Substitutions in a minibinder for an archaeal inosine-5-monophosphate dehydrogenase

Target, inosine-5-monophosphate dehydrogenase from Archaea: MPVEDAMTTNVETTKPSIPVTEVAKVMAEKEIGSVVVVENGEAVGIICERDVLDKVVAADAKPGELTAEDIMEASLITTEPDTNILDSVRLMVRNGIGHLPVVDNETLIGILTVQDVLKAMPEFLETLPSREEMERGLGEATGEGVCEVCGEVGESLVEYNGRWICEECLDFLTG

Starting binder: MRRELRRILRELEEKLRLADRVEDYDERNWTLFEAIYLLFLAMDEIEESRMGEREFRRVFRRYRRLARKMRRKILRHRAQ

The predicted pose of the binder on its target:
Amino acid sequence: MPVEDAMTTNVETTKPSIPVTEVAKVMAEKEIGSVVVVENGEAVGIICERDVLDKVVAADAKPGELTAEDIMEASLITTEPDTNILDSVRLMVRNGIGHLPVVDNETLIGILTVQDVLKAMPEFLETLPSREEMERGLGEATGEGVCEVCGEVGESLVEYNGRWICEECLDFLTG
Amino acid sequence: MRRELRRILRELEEKLRLADRVEDYDERNWTLFEAIYLLFLAMDEIEESRMGEREFRRVFRRYRRLARKMRRKILRHRAQ
């Protein structure tokens, strides 16, 4: 799944010179967790709720005396629209970031968020190419029968302590 | 090698259990997000390993079970 299939395309932006009070108002009013700072058509930073908490509130700073560029994360980590979403997830986890700007030919086109990934994952997990080919055709080797612990009909019974049991009971007993 | 895979799968299971207990929506977002990362890290480790057929079947069944659990928890989380 490419990033562009999961990303948010309506990205909120601001300019470096905008007061932090105005940035915070936009974040609260639109109920958004980040704002991308853009200068001359180029993404130059990002402000997340944590930046406001850490750099303004916890610092006992006056938000009317600070601008977006004063509190933004200027070491911007980005991804591209055709990047595999899993590679972007790795990048986000490794760097502890929940909002990843998506850039195409230096143009900001979207943002990938943790929520976007969580929205996309259930369908992605259903359509994952099965590792059944990596199981070397083991799909035809499934043991159908009745679980000797729970009594349910199962397709993948395994032998455990002399009994044939389902995966759920095996998980519970070995858990 | 298999020690690393077992460690990844245990951590994944712990994250999935933690997701049930976390009350803050944003914190649960991150917990489930980390679980996604761990699931794919486990997939990479399984693909790179040279295990016998019996061990592969056992490991892959555990992986599929955890993926199904993750899917259900994500769907439940989104419904809130």

Every structure and binding effect described here is a computational prediction, not a measurement.

Mutant 1. Problem: With the starting binder as the reference, what does F33Y+R61Y, in its second and third helices, do? Solution: The pair is predicted to destabilize the complex severely. Binder F33 nestles among target V89, M92, V93, V114 and V117, while binder R61 has no steady partner. The mutant cannot be placed reliably on the target. A hydroxyl may be unwelcome in that nonpolar patch, but the two substitutions are not tested separately.

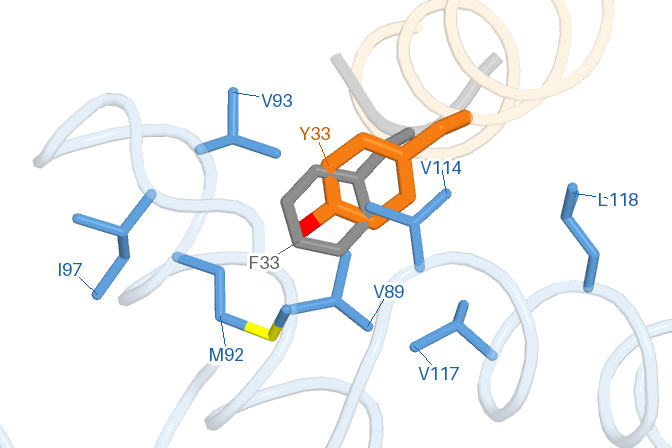
F33Y, with the old side chain in gray, the new one in orange, and target residues including V89, M92, V93 and V114 in blue. These views use one predicted model apiece and draw its polar contacts as dashes; the text goes by what most predictions agree on, which may be fewer bonds.

Mutant 2. Problem: How does R61W+Y63W, two tryptophans in the binder's third helix, fare? Solution: The calculation favors it, and it becomes the reference. Binder W61 reaches target V158 and L170, and binder W63 rests on target L128, which the tyrosine only grazes. Binder F40 also gains target L125 and L128, and binder R65 gains target T174. Extra buried nonpolar surface probably helps, though neither substitution can take the credit alone.

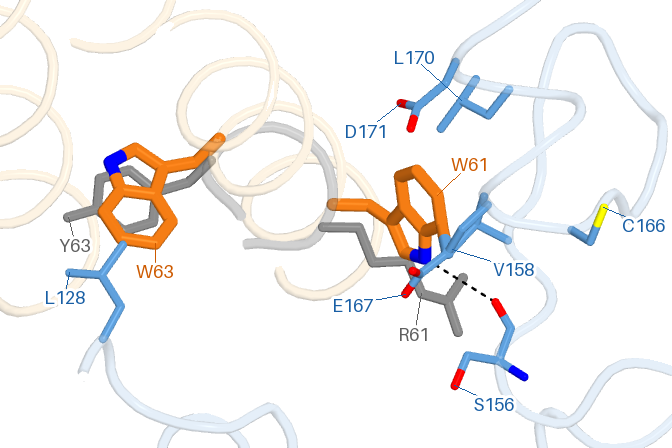
R61W+Y63W, with target residues including L128, V158 and L170.

Mutant 3. Problem: What about R71W, further along the same helix? Solution: The modelled interaction gets much weaker. Binder R71 forms a salt bridge with target E126 and a hydrogen bond to the backbone of target P122. Tryptophan still lies against target P122, L125 and E126, but makes neither polar link, and the binder shifts and sheds contacts elsewhere. Bulk apparently cannot replace arginine's charge and hydrogen bonding here.

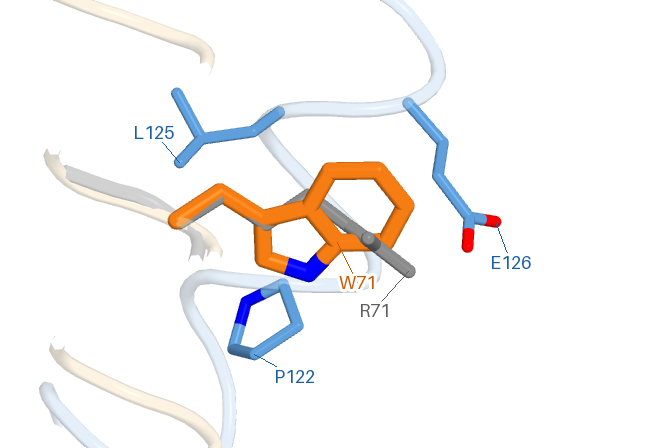
R71W beside target P122, L125 and E126, with the old binder laid onto the new pose.

Mutant 4. Problem: What follows from L39M+F56I, one nonpolar swap each in the second and third helices? Solution: This mutant is far inferior by the score. Binder M39 meets target L125 more fully than leucine does, but binder I56 loses the phenylalanine's contact with target L138. Binder F40 also parts from target L125 and L128. The lost packing seems to outweigh the gain, and either substitution could be responsible.

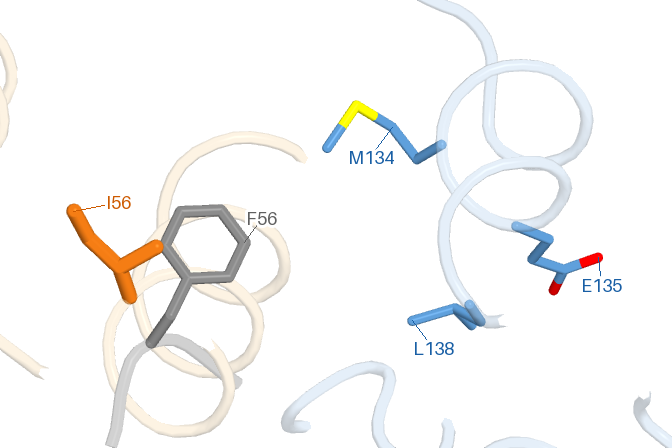
F56I, with target M134, E135 and L138.

Mutant 5. Problem: W30I+D44F removes one aromatic side chain from the second helix and adds another, with what result? Solution: It is expected to reduce affinity sharply. Binder W30 covers target V93, G96, I97 and V114, whereas isoleucine holds none of them steadily. Binder F44 leans on target R90 but cannot make the aspartate's salt bridge to it. The binder moves, plausibly because two anchors go at once.

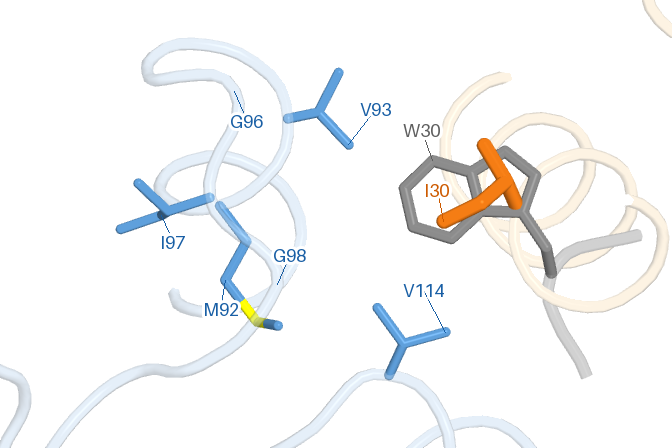
W30I, with target residues including V93, G96, I97 and V114.

Mutant 6. Problem: How does the complex respond to I74W, late in the third helix? Solution: The calculation strongly disfavors it. Binder I74 fits against target L118, M121 and P122, while tryptophan sits on target L118 and K119. The binder shifts, gaining some contacts and losing others, including the salt bridge from binder R68 to target E167. The ring system is probably too large for the space that isoleucine fills.

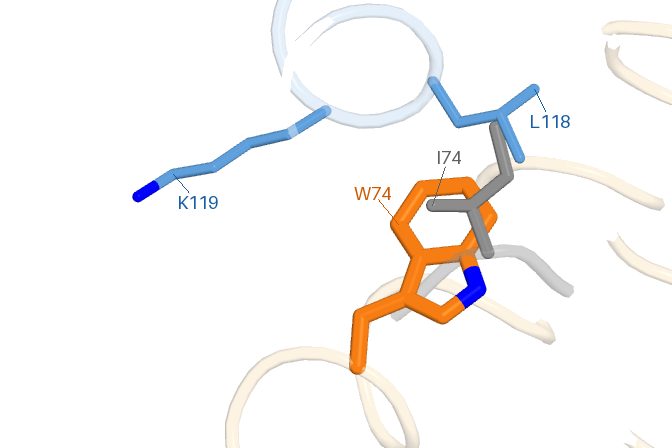
I74W beside target L118 and K119, with the old binder laid onto the new pose.

Mutant 7. Problem: What happens when W30I+W61K replaces two binder tryptophans? Solution: The modelled interaction gets weaker. Of the four target partners of binder W30, isoleucine keeps only V114, and binder K61 lets go of target V158 and L170. Both mutants containing W30I lose ground, which suggests that a broad ring suits position 30, although each carries a second substitution.

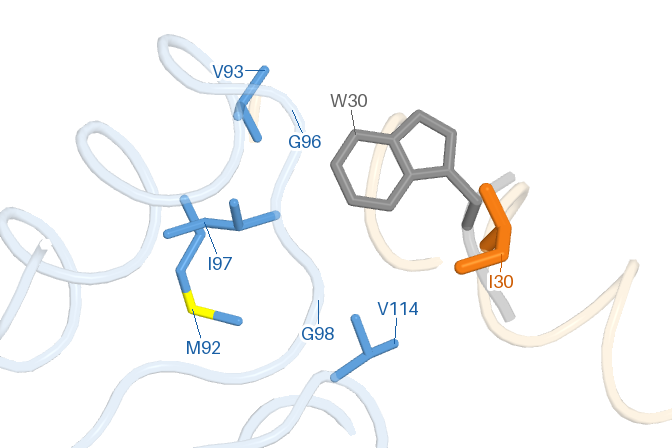
W30I, shown with target M92, V93, G96, I97, G98 and V114.

Mutant 8. Problem: What is the effect of R78D, a charge reversal near the binder's C terminus? Solution: Predicted affinity is essentially unchanged, and the reference keeps R78. That arginine lies along target K119 and hydrogen bonds to its backbone, while aspartate only brushes target L118 and K119. These contacts at the helix end may contribute little, or a negative charge near the lysine may offset their loss.

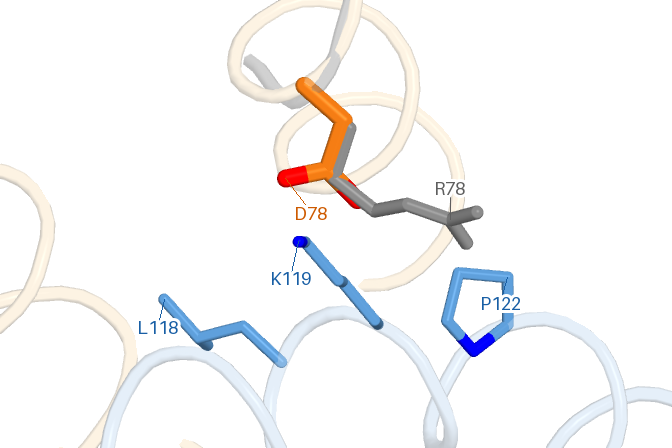
R78D, with target L118, K119 and P122.

Mutant 9. Problem: Does I36L, an exchange of isomers in the second helix, matter? Solution: Yes, it is predicted to destabilize the complex. Either side chain touches target M121. Around it, binder I74 loses that methionine, binder L32 replaces binder N29 against target L118, and binder E53 comes near the like charge of target E140. Leucine's different branching may unsettle its neighbours, since its own contact does not explain the result.

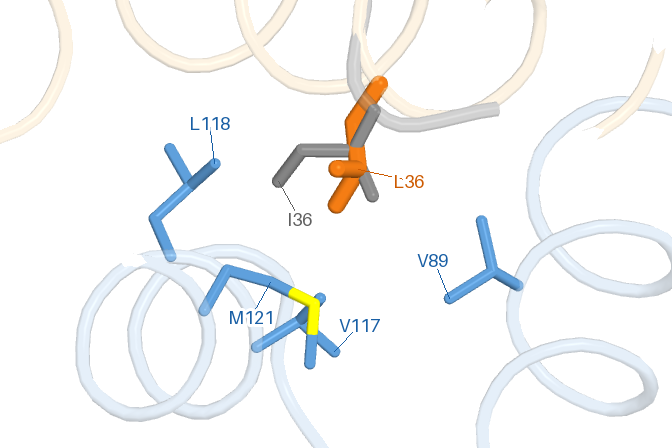
I36L, with target V89, V117, L118 and M121.

Mutant 10. Problem: How does I36Y, an aromatic ring at that position, compare with the reference? Solution: By the score it is far inferior. Isoleucine sits against target M121, but the tyrosine mutant has no trustworthy arrangement from which to read contacts. Together with I36L, this suggests a snug site that is sensitive to both shape and size.

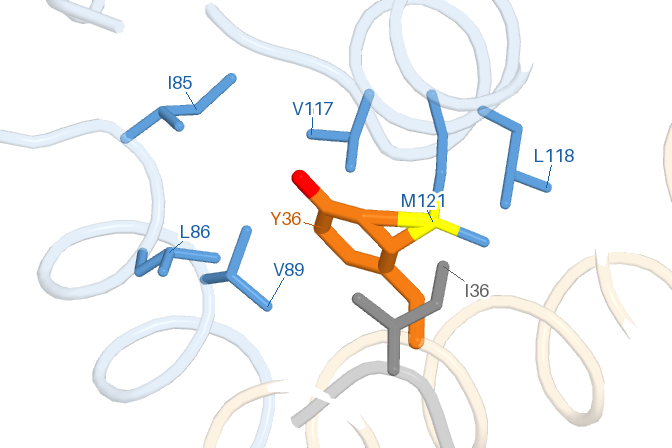
I36Y, with target residues including L86, V89, V117 and M121.

Mutant 11. Problem: What does L41E, which adds an acid to the second helix, do? Solution: It is expected to enhance affinity, and it joins the two tryptophan substitutions in the reference. Binder L41 has no steady target contact, whereas glutamate forms salt bridges with target R90 and R94. Pairing a negative charge with these two arginines is the likely source of the gain.

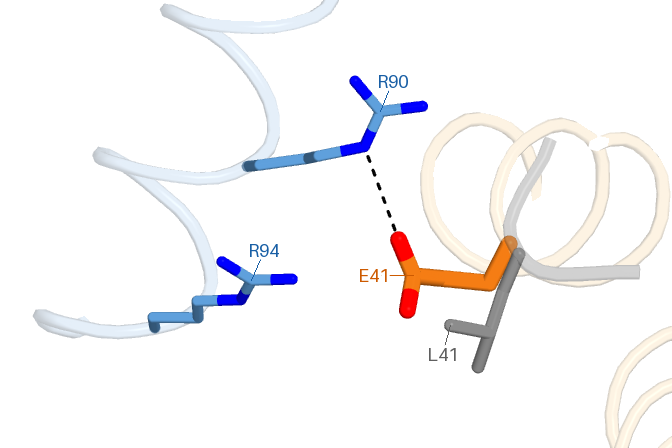
L41E, with target R90 and R94.

Mutant 12. Problem: Where does F33D+W61Y, spanning the second and third helices, stand? Solution: It is heavily disfavored by the calculation. In the reference, binder F33 meets five nonpolar target residues and binder W61 touches target L170. No dependable binding geometry emerges for the mutant. Burying a carboxylate among valines and a methionine should be costly, though W61Y may contribute too.

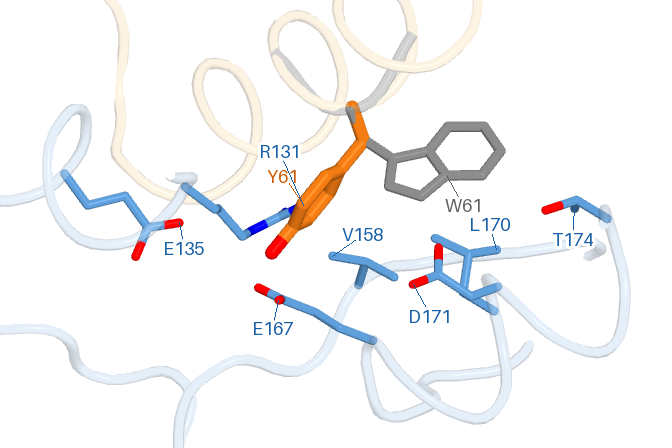
W61Y, with the mutant laid onto the earlier design's pose and target residues including V158, L170 and D171.

Mutant 13. Problem: What comes of N29S, a shorter polar side chain early in the second helix? Solution: The modelled interaction gets stronger, and the reference takes on S29. Binder N29 rests against target L118, while serine instead makes a hydrogen bond to target Q115. The small hydroxyl side chain appears better placed to engage this polar neighbour.

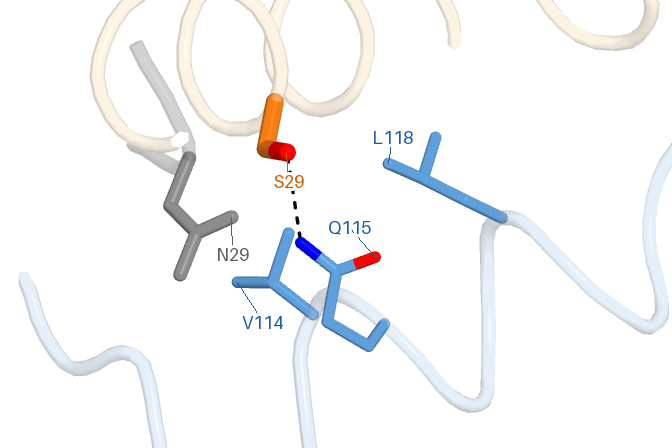
N29S, with target V114, Q115 and L118.

Mutant 14. Problem: How does F40V+M43H, about one turn apart on the second helix, turn out? Solution: A large drop in affinity is predicted. Binder F40 spans target L86, M121, F124, L125 and L128, of which valine reaches only L86. Binder H43 finds target L128, where methionine has no steady partner, but the binder adopts a different pose. Losing the ring is the likelier cause, although the pair leaves this unproven.

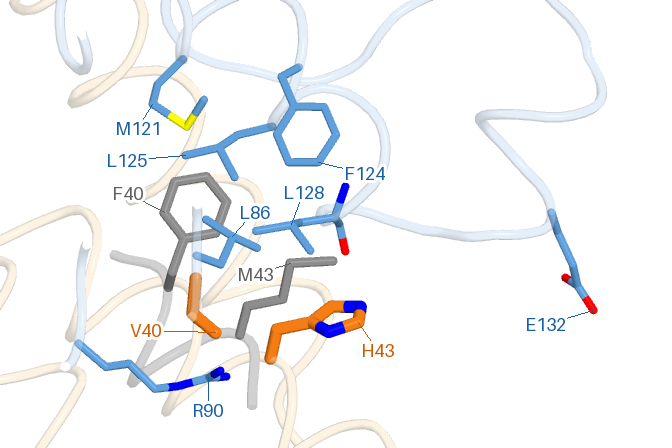
F40V+M43H, with target residues including L86, M121, F124, L125 and L128.

Mutant 15. Problem: What does F33G do on its own? Solution: It is predicted to destabilize the complex greatly. The ring's packing against target V89, M92, V93, V114 and V117 gives way to glancing contact with target V89, V93 and L118. New contacts elsewhere, such as binder Y37 with target R94, do not compensate. Glycine probably leaves a cavity and may loosen the helix. This single substitution supports a central role for binder F33, in keeping with the mutants containing F33Y and F33D.

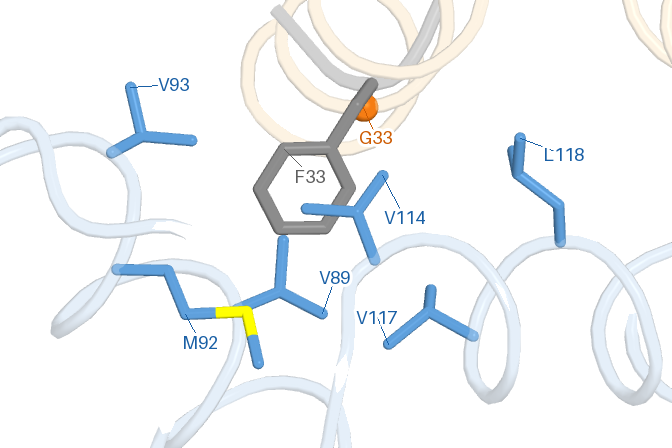
F33G, with target V89, M92, V93, V114, V117 and L118.

The best design carries N29S+L41E+R61W+Y63W. It is far superior to the starting binder by the score, and its interface is predicted with confidence.

Final binder: MRRELRRILRELEEKLRLADRVEDYDERSWTLFEAIYLLFEAMDEIEESRMGEREFRRVFWRWRRLARKMRRKILRHRAQ

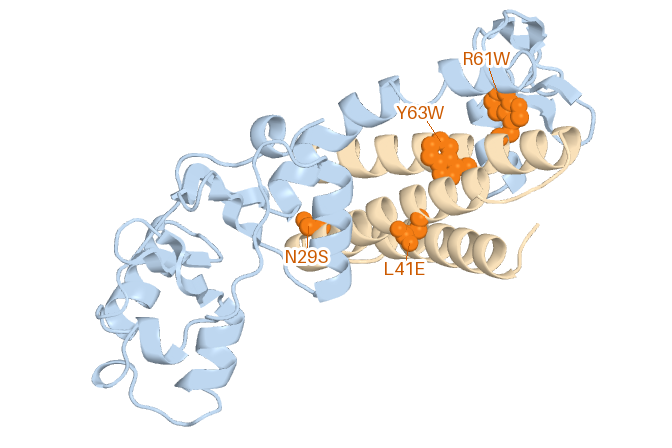
The whole final complex, with the target in pale blue, the binder in pale orange and the side chains that differ from the start as orange spheres.

Against this target, the predictions favor a closely fitted nonpolar core on the binder's second and third helices. Binder F33 fills the patch around target V89, V93 and V114, while binder I36 and I74 supply compact branched side chains at target M121. Paired substitutions suggest, less firmly, keeping aromatic rings at binder positions 30, 40 and 56. Binder W61 and W63 are favored together, although in the final model only W63 has a steady partner, target P129.

Around that core, the predictions favor matched polar groups: binder E41, alongside D44, facing the target's R90 and R94 patch, binder R71 paired with target E126, and a small hydrogen-bonding serine at binder position 29 for target Q115. Binder position 78 tolerates a charge reversal. The calculations argue against removing the ring at binder position 33 and probably against adding polarity there. They also disfavor reshaping I36, enlarging I36 or I74, and trading a salt bridge for aromatic bulk.